# Residue replacements in a nanobody designed against a Desulfovibrionaceae PAS domain protein

The starting design was a 118-residue nanobody (VHH) that could not be placed reliably on its target, a PAS domain-containing protein from Desulfovibrionaceae. The target sequence may represent just one domain of that protein.

Starting nanobody: ELQLVESGGGLVQAGGSLTVSCAASGFDVRIGATGWSRQAPGKERELVAYIYFNGYANYEDTVKGRFTISRDNAKNTLYLQMNSLKPEDTAMYYCARLRGWRPRPDYWGQGTQVTVSG

Target: MAHVQPEILESFKLMWNLYPSPVFLVHKDRDILATNKAAQGLGINAGIKCHSLCENQKVCPGCKANVSLKKNEGVRQLAFSSYSNMFMDGYWIPVDGVDDVYVHFGNDITEYVKPELLEGQK

Backbone model:
Amino acid sequence: MAHVQPEILESFKLMWNLYPSPVFLVHKDRDILATNKAAQGLGINAGIKCHSLCENQKVCPGCKANVSLKKNEGVRQLAFSSYSNMFMDGYWIPVDGVDDVYVHFGNDITEYVKPELLEGQK
Amino acid sequence: ELQLVESGGGLVQAGGSLTVSCAASGFDVRIGATGWSRQAPGKERELVAYIYFNGYANYEDTVKGRFTISRDNAKNTLYLQMNSLKPEDTAMYYCARLRGWRPRPDYWGQGTQVTVSG
């Protein structure tokens, strides 16, 4: 299991615990290091791989964590998530000054997307 | 075509048990969230149980410990096992596809009636 300094965990909780959507602190190996209250309300806690949430043995389709970590900058991607059935405004954001660790979250924007984009295929 | 077809409703005595089923077509019950809503006479429809893609289930407080949601991925079917039924559980039960992390139904079946007497 990947580890990070306790100060980083405390800072994550301080900043994100009351954010109204799930937020994850994740290692580049996809270990979930911490989750906020909203994620915990879905039964998602530290100690599992993030790709277990998409029932994948490896990285979820469309994951931008490696791109974000390599560039050392936040990456935003809007995409339909077939696993959650939501159009997601998703982010992967490296923790400044901490190697190999990023914050990942996405906001469900489905209500604001035209219906034809939600069908996927016609 | 997306379809949700409920079955298994009926009349049952208070304290009894009943399982309702929802056969889905046009989407996979493993994707997103799916669940059961109910509408009692004179009341608004309420979400009583739902299950996320990761298998995590959530229940309305009044049904916790009595109702169990489950799914059979091979049959693409959602179930609601209802035990220790009470007259206030009498309602039309709807299978629903759900959207969002505070999930909201975006598609409904036709419903199956559950009536609890006594």

All structures and binding effects were computed rather than measured, and are at best plausible estimates. Each mutant was made from, and compared with, the best design so far, called the incumbent. Numbering is sequential along each chain and follows no antibody scheme. Every replacement lay in one of the nanobody's complementarity-determining regions (CDRs).

## 1. L98D

L98 in CDR3, which had no assignable target contacts, was replaced by aspartate. Predicted binding was reduced. The mutant also lacked a reliable pose, so no contact explained the cost of exchanging a hydrophobic side chain for a charged one.

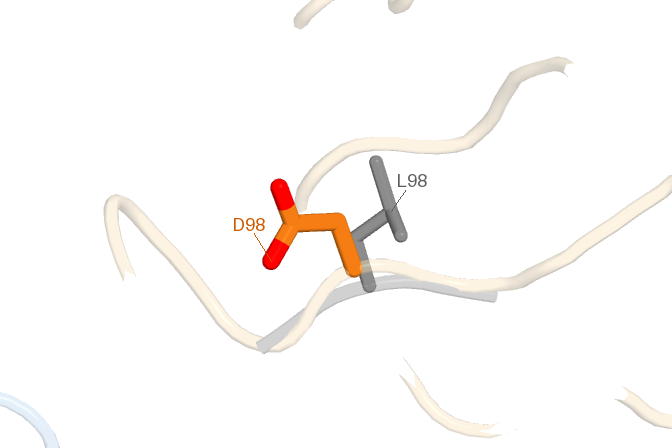
L98D, with the old binder laid onto the new pose and no target residue near enough to draw; close-ups show old side chains in gray, new ones in orange and target residues in blue. In every panel, a dashed line is a polar contact in that particular model; the text follows the consensus of the predictions, so the two can differ.

## 2. Y56S

Serine replaced Y56 in CDR2, whose partners on the target were unknown. The replacement was computed to be unfavorable. Placement remained uncertain, but since serine keeps a hydroxyl, the loss of the aromatic ring may have been responsible.

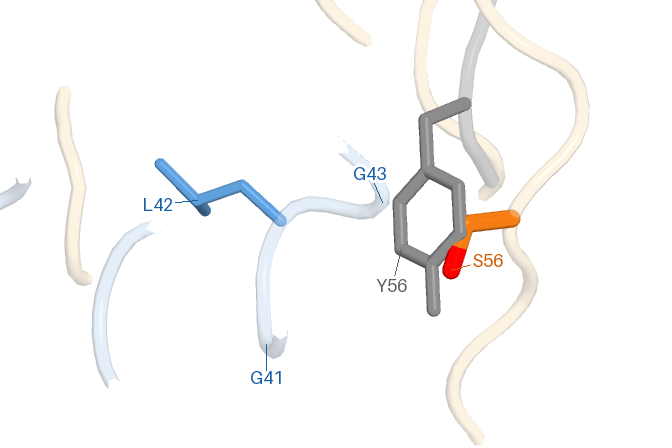
Y56S with target residues G41, L42 and G43.

## 3. G32A+R104Y+D106N

This mutant added a methyl group at G32 in CDR1 and removed the charges of R104 and D106 in CDR3, none of which had defined contacts. It was predicted to destabilize the complex. No dependable pose emerged, and the three effects could not be separated.

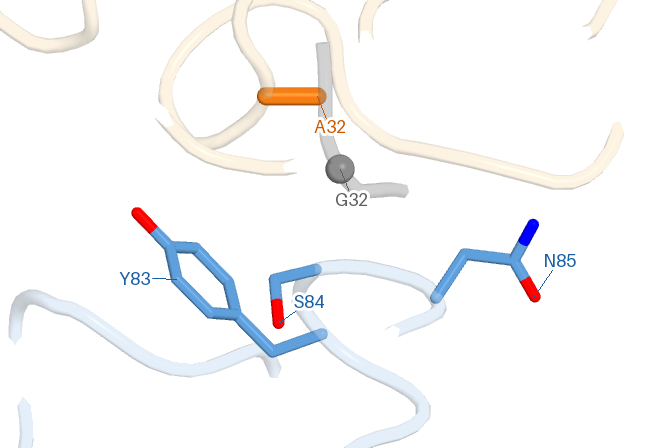
G32A with target residues Y83, S84 and N85.

## 4. G100Q

G100 in CDR3, with no established place on the target, became glutamine. Predicted binding was reduced. The interface stayed undefined, although glycine allows backbone shapes that other residues disfavor, and the loop may have needed that freedom.

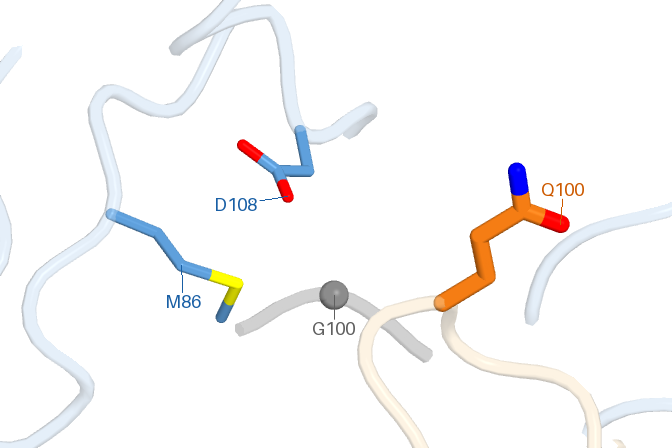
G100Q with target residues M86 and D108.

## 5. N54I+R102F

Hydrophobic residues replaced N54 in CDR2 and R102 in CDR3, neither of which had known partners. Predicted binding was essentially unchanged, and the starting design remained the incumbent. Contacts could nevertheless be assigned: I54 lay against target I44 and L53, and F102 against target P20. These nonpolar contacts apparently brought no net advantage, though one replacement could have offset the other.

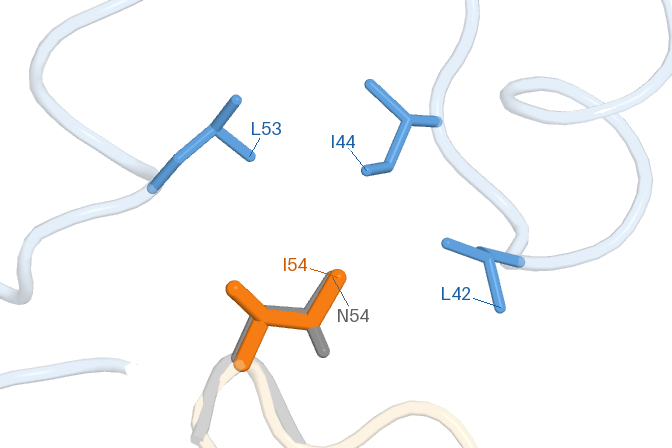
N54I with target residues L42, I44 and L53.

## 6. G100R+R102I

In CDR3, where the incumbent's contacts were undetermined, G100 became arginine and R102 became isoleucine. The pair was computed to be unfavorable. The mutant had no trustworthy pose, but losing the glycine may have contributed, as with G100Q.

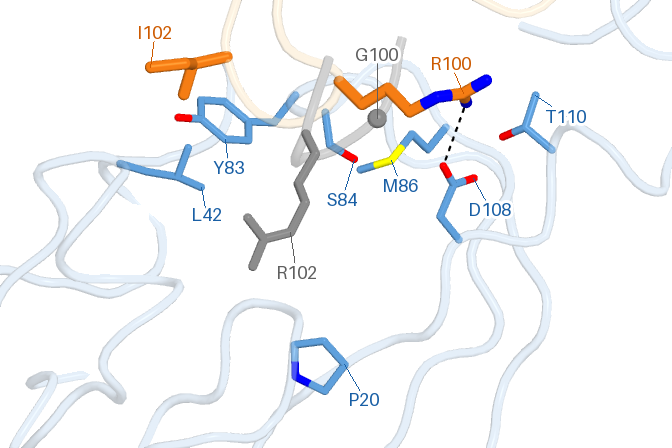
G100R+R102I with target residues including P20, L42, M86 and D108.

## 7. G32I

G32 in CDR1, without assigned contacts, was changed on its own to isoleucine. This was predicted to destabilize the complex. The binding geometry was still unclear; a branched side chain may have crowded its surroundings or restricted the loop.

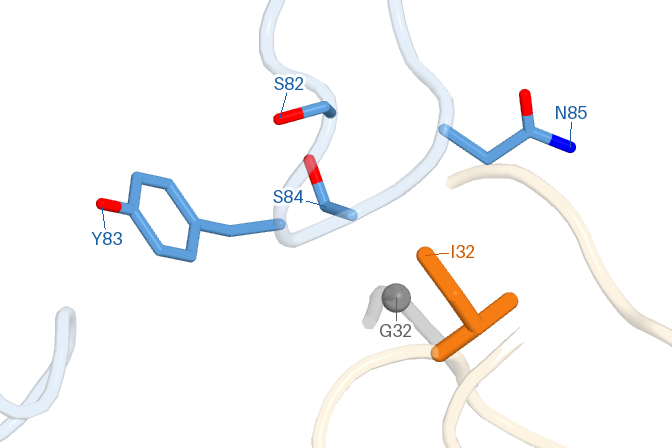
G32I with target residues S82, Y83, S84 and N85.

## 8. F53N

Asparagine replaced F53 in CDR2, a ring with no settled position against the target. Predicted binding was reduced. Loss of nonpolar surface was a plausible cause, though the mutant could not be placed well enough to tell.

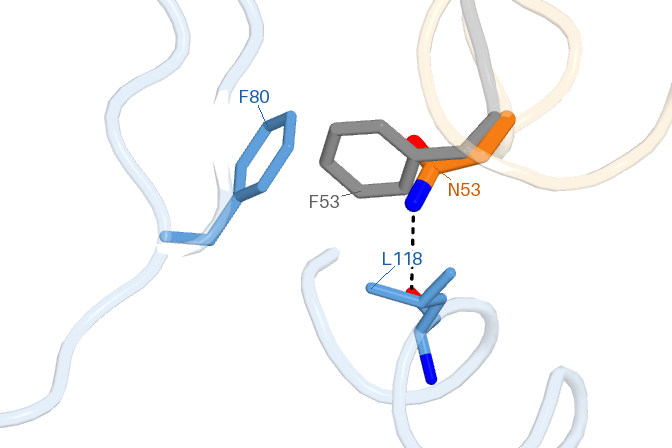
F53N with target residues F80 and L118, the old binder laid onto the new pose.

## 9. R99I+G100V+R104H

Two arginines and a glycine in CDR3, all lacking defined partners, were replaced together. The combination was computed to be unfavorable. With the pose unresolved, lost positive charge could not be distinguished from lost flexibility as the cause.

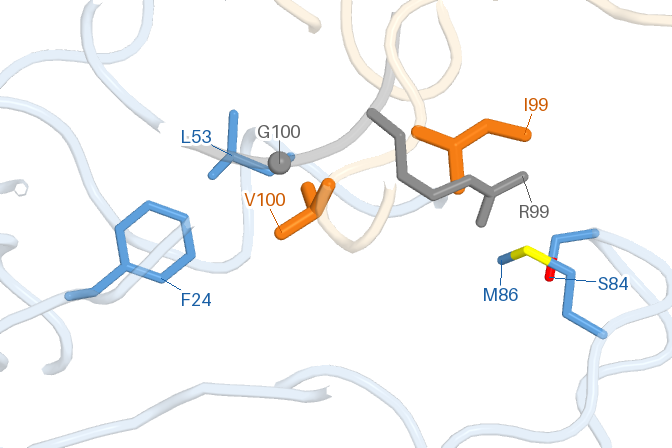
R99I+G100V with target residues F24, L53, S84 and M86, the old binder laid onto the new pose.

## 10. F53A

F53 in CDR2, its contacts unknown, was trimmed to alanine. The replacement was predicted to destabilize the complex. No reliable interface appeared, but with both a polar and a nonpolar smaller residue disfavored, the position seemed to need a large or aromatic side chain.

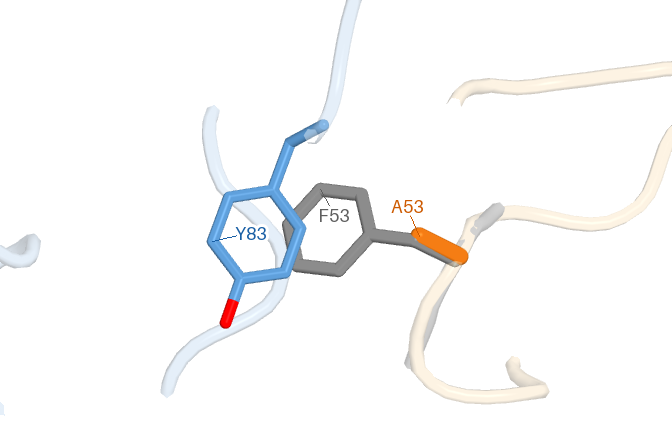
F53A with target residue Y83, the old binder laid onto the new pose.

## 11. R104F

Phenylalanine replaced R104 in CDR3, for which no partner had been identified. Predicted binding was reduced. The pose remained ambiguous, so a preference for arginine's charge or flexibility could only be conjectured.

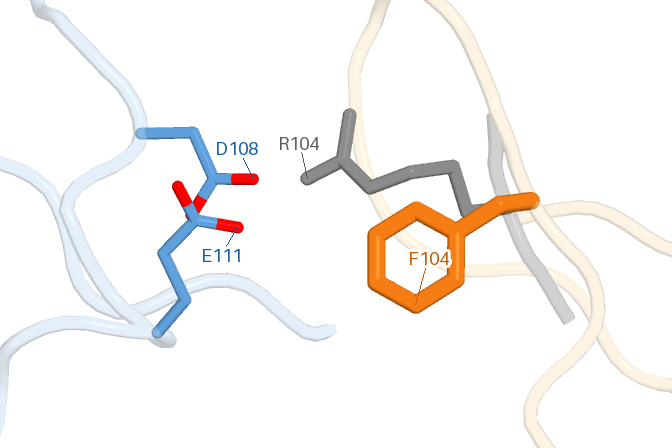
R104F with target residues D108 and E111.

## 12. N54Y

N54 in CDR2, which had no defined contacts, became tyrosine. Predicted binding was greatly improved, and this mutant became the incumbent. The Y54 ring rested on target I44 and L53, and the residue formed a hydrogen bond to the backbone of target L42. Isoleucine had reached the same hydrophobic pair in mutant 5 without that bond, suggesting that tyrosine helped fix the pose by combining packing with a directional interaction.

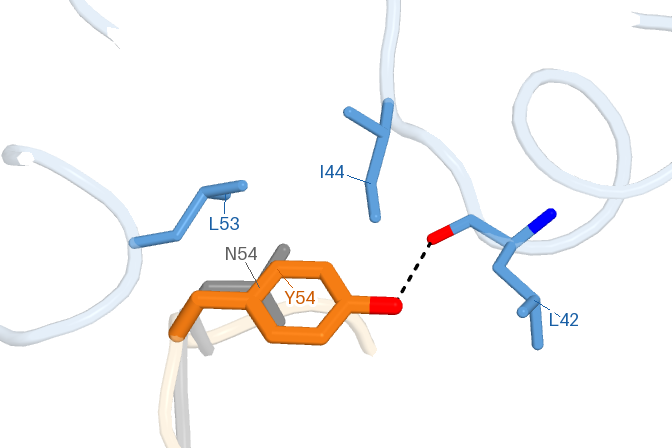
N54Y with target residues L42, I44 and L53.

## 13. Y56F

Y56 in CDR2, which lay over target L42 and G43 in the incumbent, was changed to phenylalanine. The replacement was computed to be about neutral and was not kept. F56 covered the same residues, and nanobody I31 gained contact with target Y83. The hydroxyl therefore seemed dispensable, with the ring supplying the useful contact.

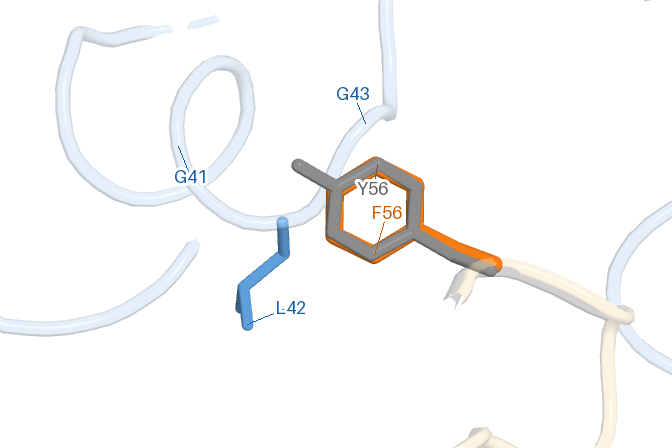
Y56F with target residues G41, L42 and G43.

## 14. I31T+F53W+Y56F

Before replacement, I31 in CDR1 touched target N85. In CDR2, F53 sat against target L53, Y83 and S84, and Y56 against target L42 and G43. The triple mutant was predicted to stabilize the complex and became the incumbent, carrying N54Y with it.

T31 now met target Y83, while F56 retained the tyrosine's partners. W53 kept target Y83 and S84, reached target M86 and hydrogen-bonded to the backbone of target L53. Nanobody R99 also gained a hydrogen bond to the backbone of target N85. Tryptophan's larger ring and NH donor offered a plausible explanation, and Y56F alone had been neutral, but F53W was never separated from I31T.

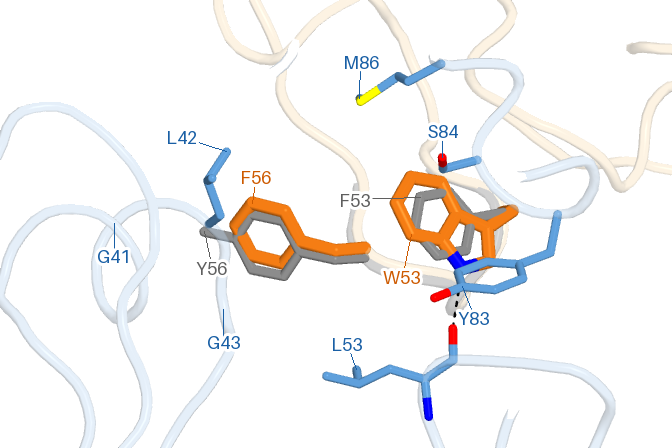
F53W+Y56F with target residues G41, L42, G43, L53, Y83, S84 and M86.

## 15. F56N

Asparagine replaced F56, the CDR2 ring covering target L42 and G43. Predicted binding was reduced. N56 only grazed those residues. Together with Y56S and Y56F, this suggested that the patch, where a target helix ends in a glycine-containing loop, suited a broad ring better than a short polar side chain.

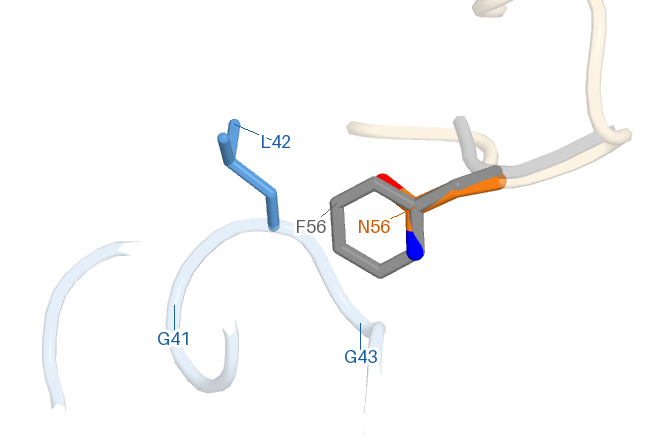
F56N with target residues G41, L42 and G43.

## 16. G32K+W101R

Basic residues replaced G32 in CDR1, which shared a backbone-to-backbone hydrogen bond with target Y83, and W101 in CDR3, which nestled against target P22, L42 and M86. The pair was computed to be strongly unfavorable. The nanobody could no longer be placed reliably. Lysine may have obstructed the close approach of the backbones, and arginine would be a poor match for a nonpolar patch, but their individual effects were not resolved.

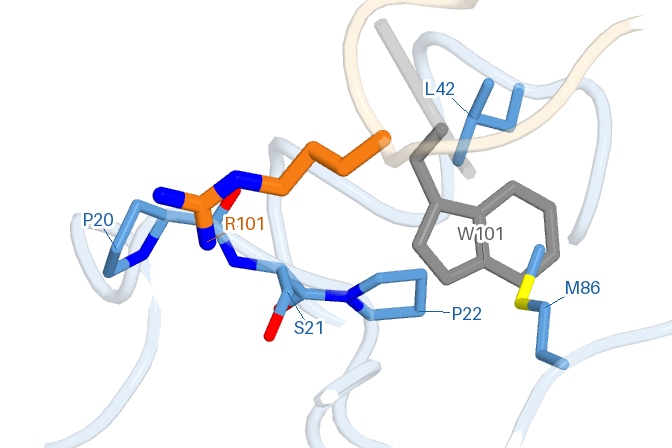
W101R with target residues P20, S21, P22, L42 and M86, the mutant laid onto the earlier design's pose.

## 17. T34N+A57T

T34 in CDR1 became asparagine and A57 in CDR2 became threonine; neither had touched the target consistently. Predicted binding was improved, and both replacements passed into the incumbent. The new residues made no persistent target contacts either, although nanobody R97 now leaned on target N85. An indirect effect on loop shape was possible, but the contacts did not establish a cause or single out either replacement.

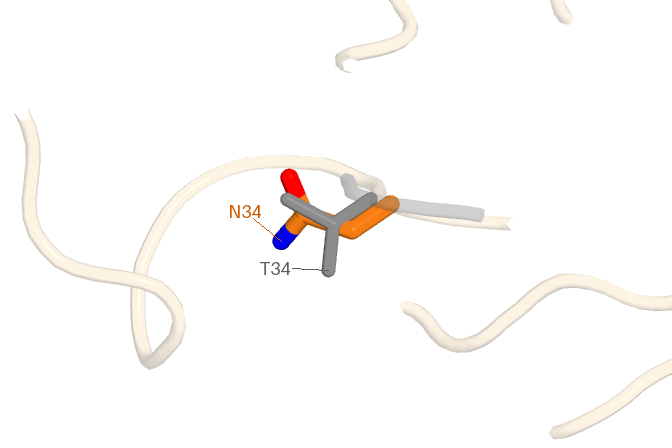
T34N, with no target residue near enough to draw.

## 18. G100L+R104E

In CDR3, leucine replaced G100, which brushed target M86 and D108, and glutamate replaced R104, which made marginal contact with target E111. The mutant was predicted to destabilize the complex severely.

L100 pressed against target M86, while E104 had no lasting contact. Nanobody R99 gained a salt bridge with target E111 but lost its packing against target T110. The loop may have shifted on losing its glycine, and E104 may have been repelled by the acidic target D108 and E111. Both readings fitted the earlier single replacements at these positions.

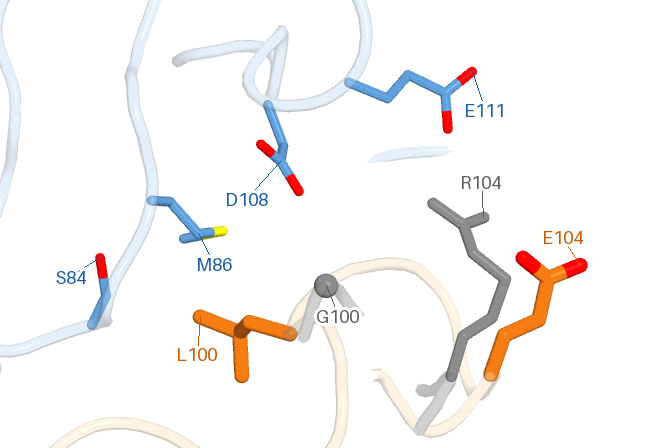
G100L+R104E with target residues S84, M86, D108 and E111.

## 19. W53F+Y54N+F56Y

Three CDR2 residues were returned to their starting identities. W53 had bonded to the backbone of target L53 and touched target Y83, S84 and M86. Y54 had bonded to the backbone of target L42 and touched target I44 and L53, while F56 had covered target L42 and G43. Predicted binding was greatly reduced.

F53 lay against target L53, Y83 and S84, lacking the hydrogen bond and the reach to target M86. N54 kept the bond to target L42 but lost the hydrophobic packing. Y56 added packing and a backbone hydrogen bond at target G41. Given the large effect of N54Y alone, losing the ring at position 54 was probably a major cause, for which hydrogen bonds did not compensate.

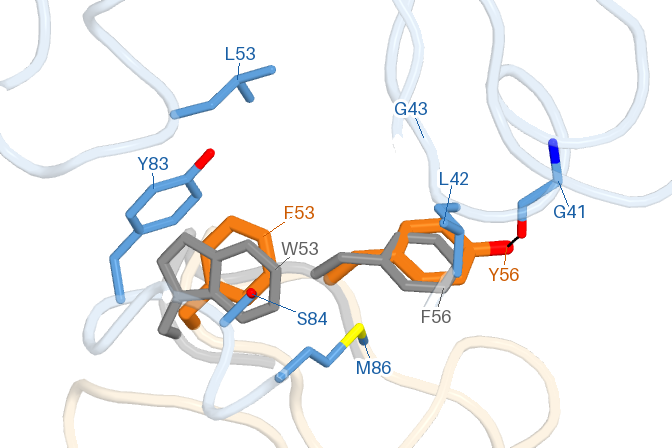
W53F+F56Y with target residues G41, L42, G43, L53, Y83, S84 and M86.

## The resulting design and the target's preferences

The best design was mutant 17, carrying I31T+T34N+F53W+N54Y+Y56F+A57T. Its predicted binding was greatly improved over the start, and its interface was modelled with confidence.

Final nanobody: ELQLVESGGGLVQAGGSLTVSCAASGFDVRTGANGWSRQAPGKERELVAYIYWYGFTNYEDTVKGRFTISRDNAKNTLYLQMNSLKPEDTAMYYCARLRGWRPRPDYWGQGTQVTVSG

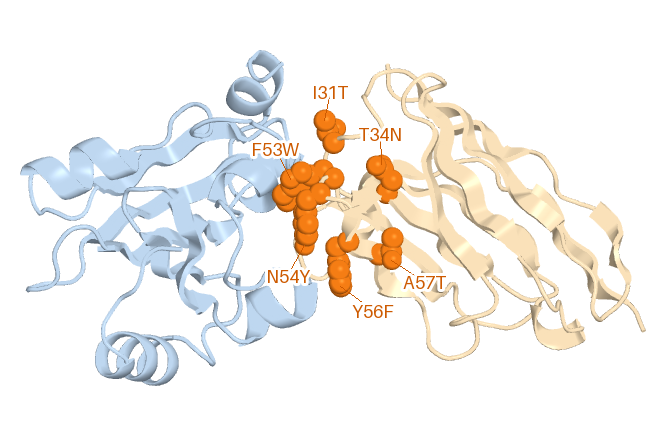
The whole final complex, with the target in pale blue, the binder in pale orange and side chains that differ from the start as orange spheres.

The predictions favored an aromatic CDR2 that covered nonpolar target side chains while hydrogen-bonding to exposed backbone. The clearest case was tyrosine at nanobody position 54, set against target I44 and L53 and bonded to target L42. Position 53 called for a large ring facing target Y83 and S84, with tryptophan also reaching target M86. Position 56 accepted either phenylalanine or tyrosine over target L42 and G43.

Nanobody Y52 and W101 also converged on target L42, with W101 extending to target P22 and M86. Nanobody T31 and G32 engaged target Y83, while R97 and R99 met target N85, and R99 also rested on target T110. Nanobody N34 and T57 were favored as a pair without steady contacts of their own.

The predictions also favored keeping glycine at nanobody positions 32 and 100, leucine over aspartate at 98, and arginine at 104 near the acidic target residues. They argued against small side chains at 53, 54 and 56 and, less certainly, against a charge in place of W101. An added hydrogen bond or salt bridge did not rescue mutants that gave up these features.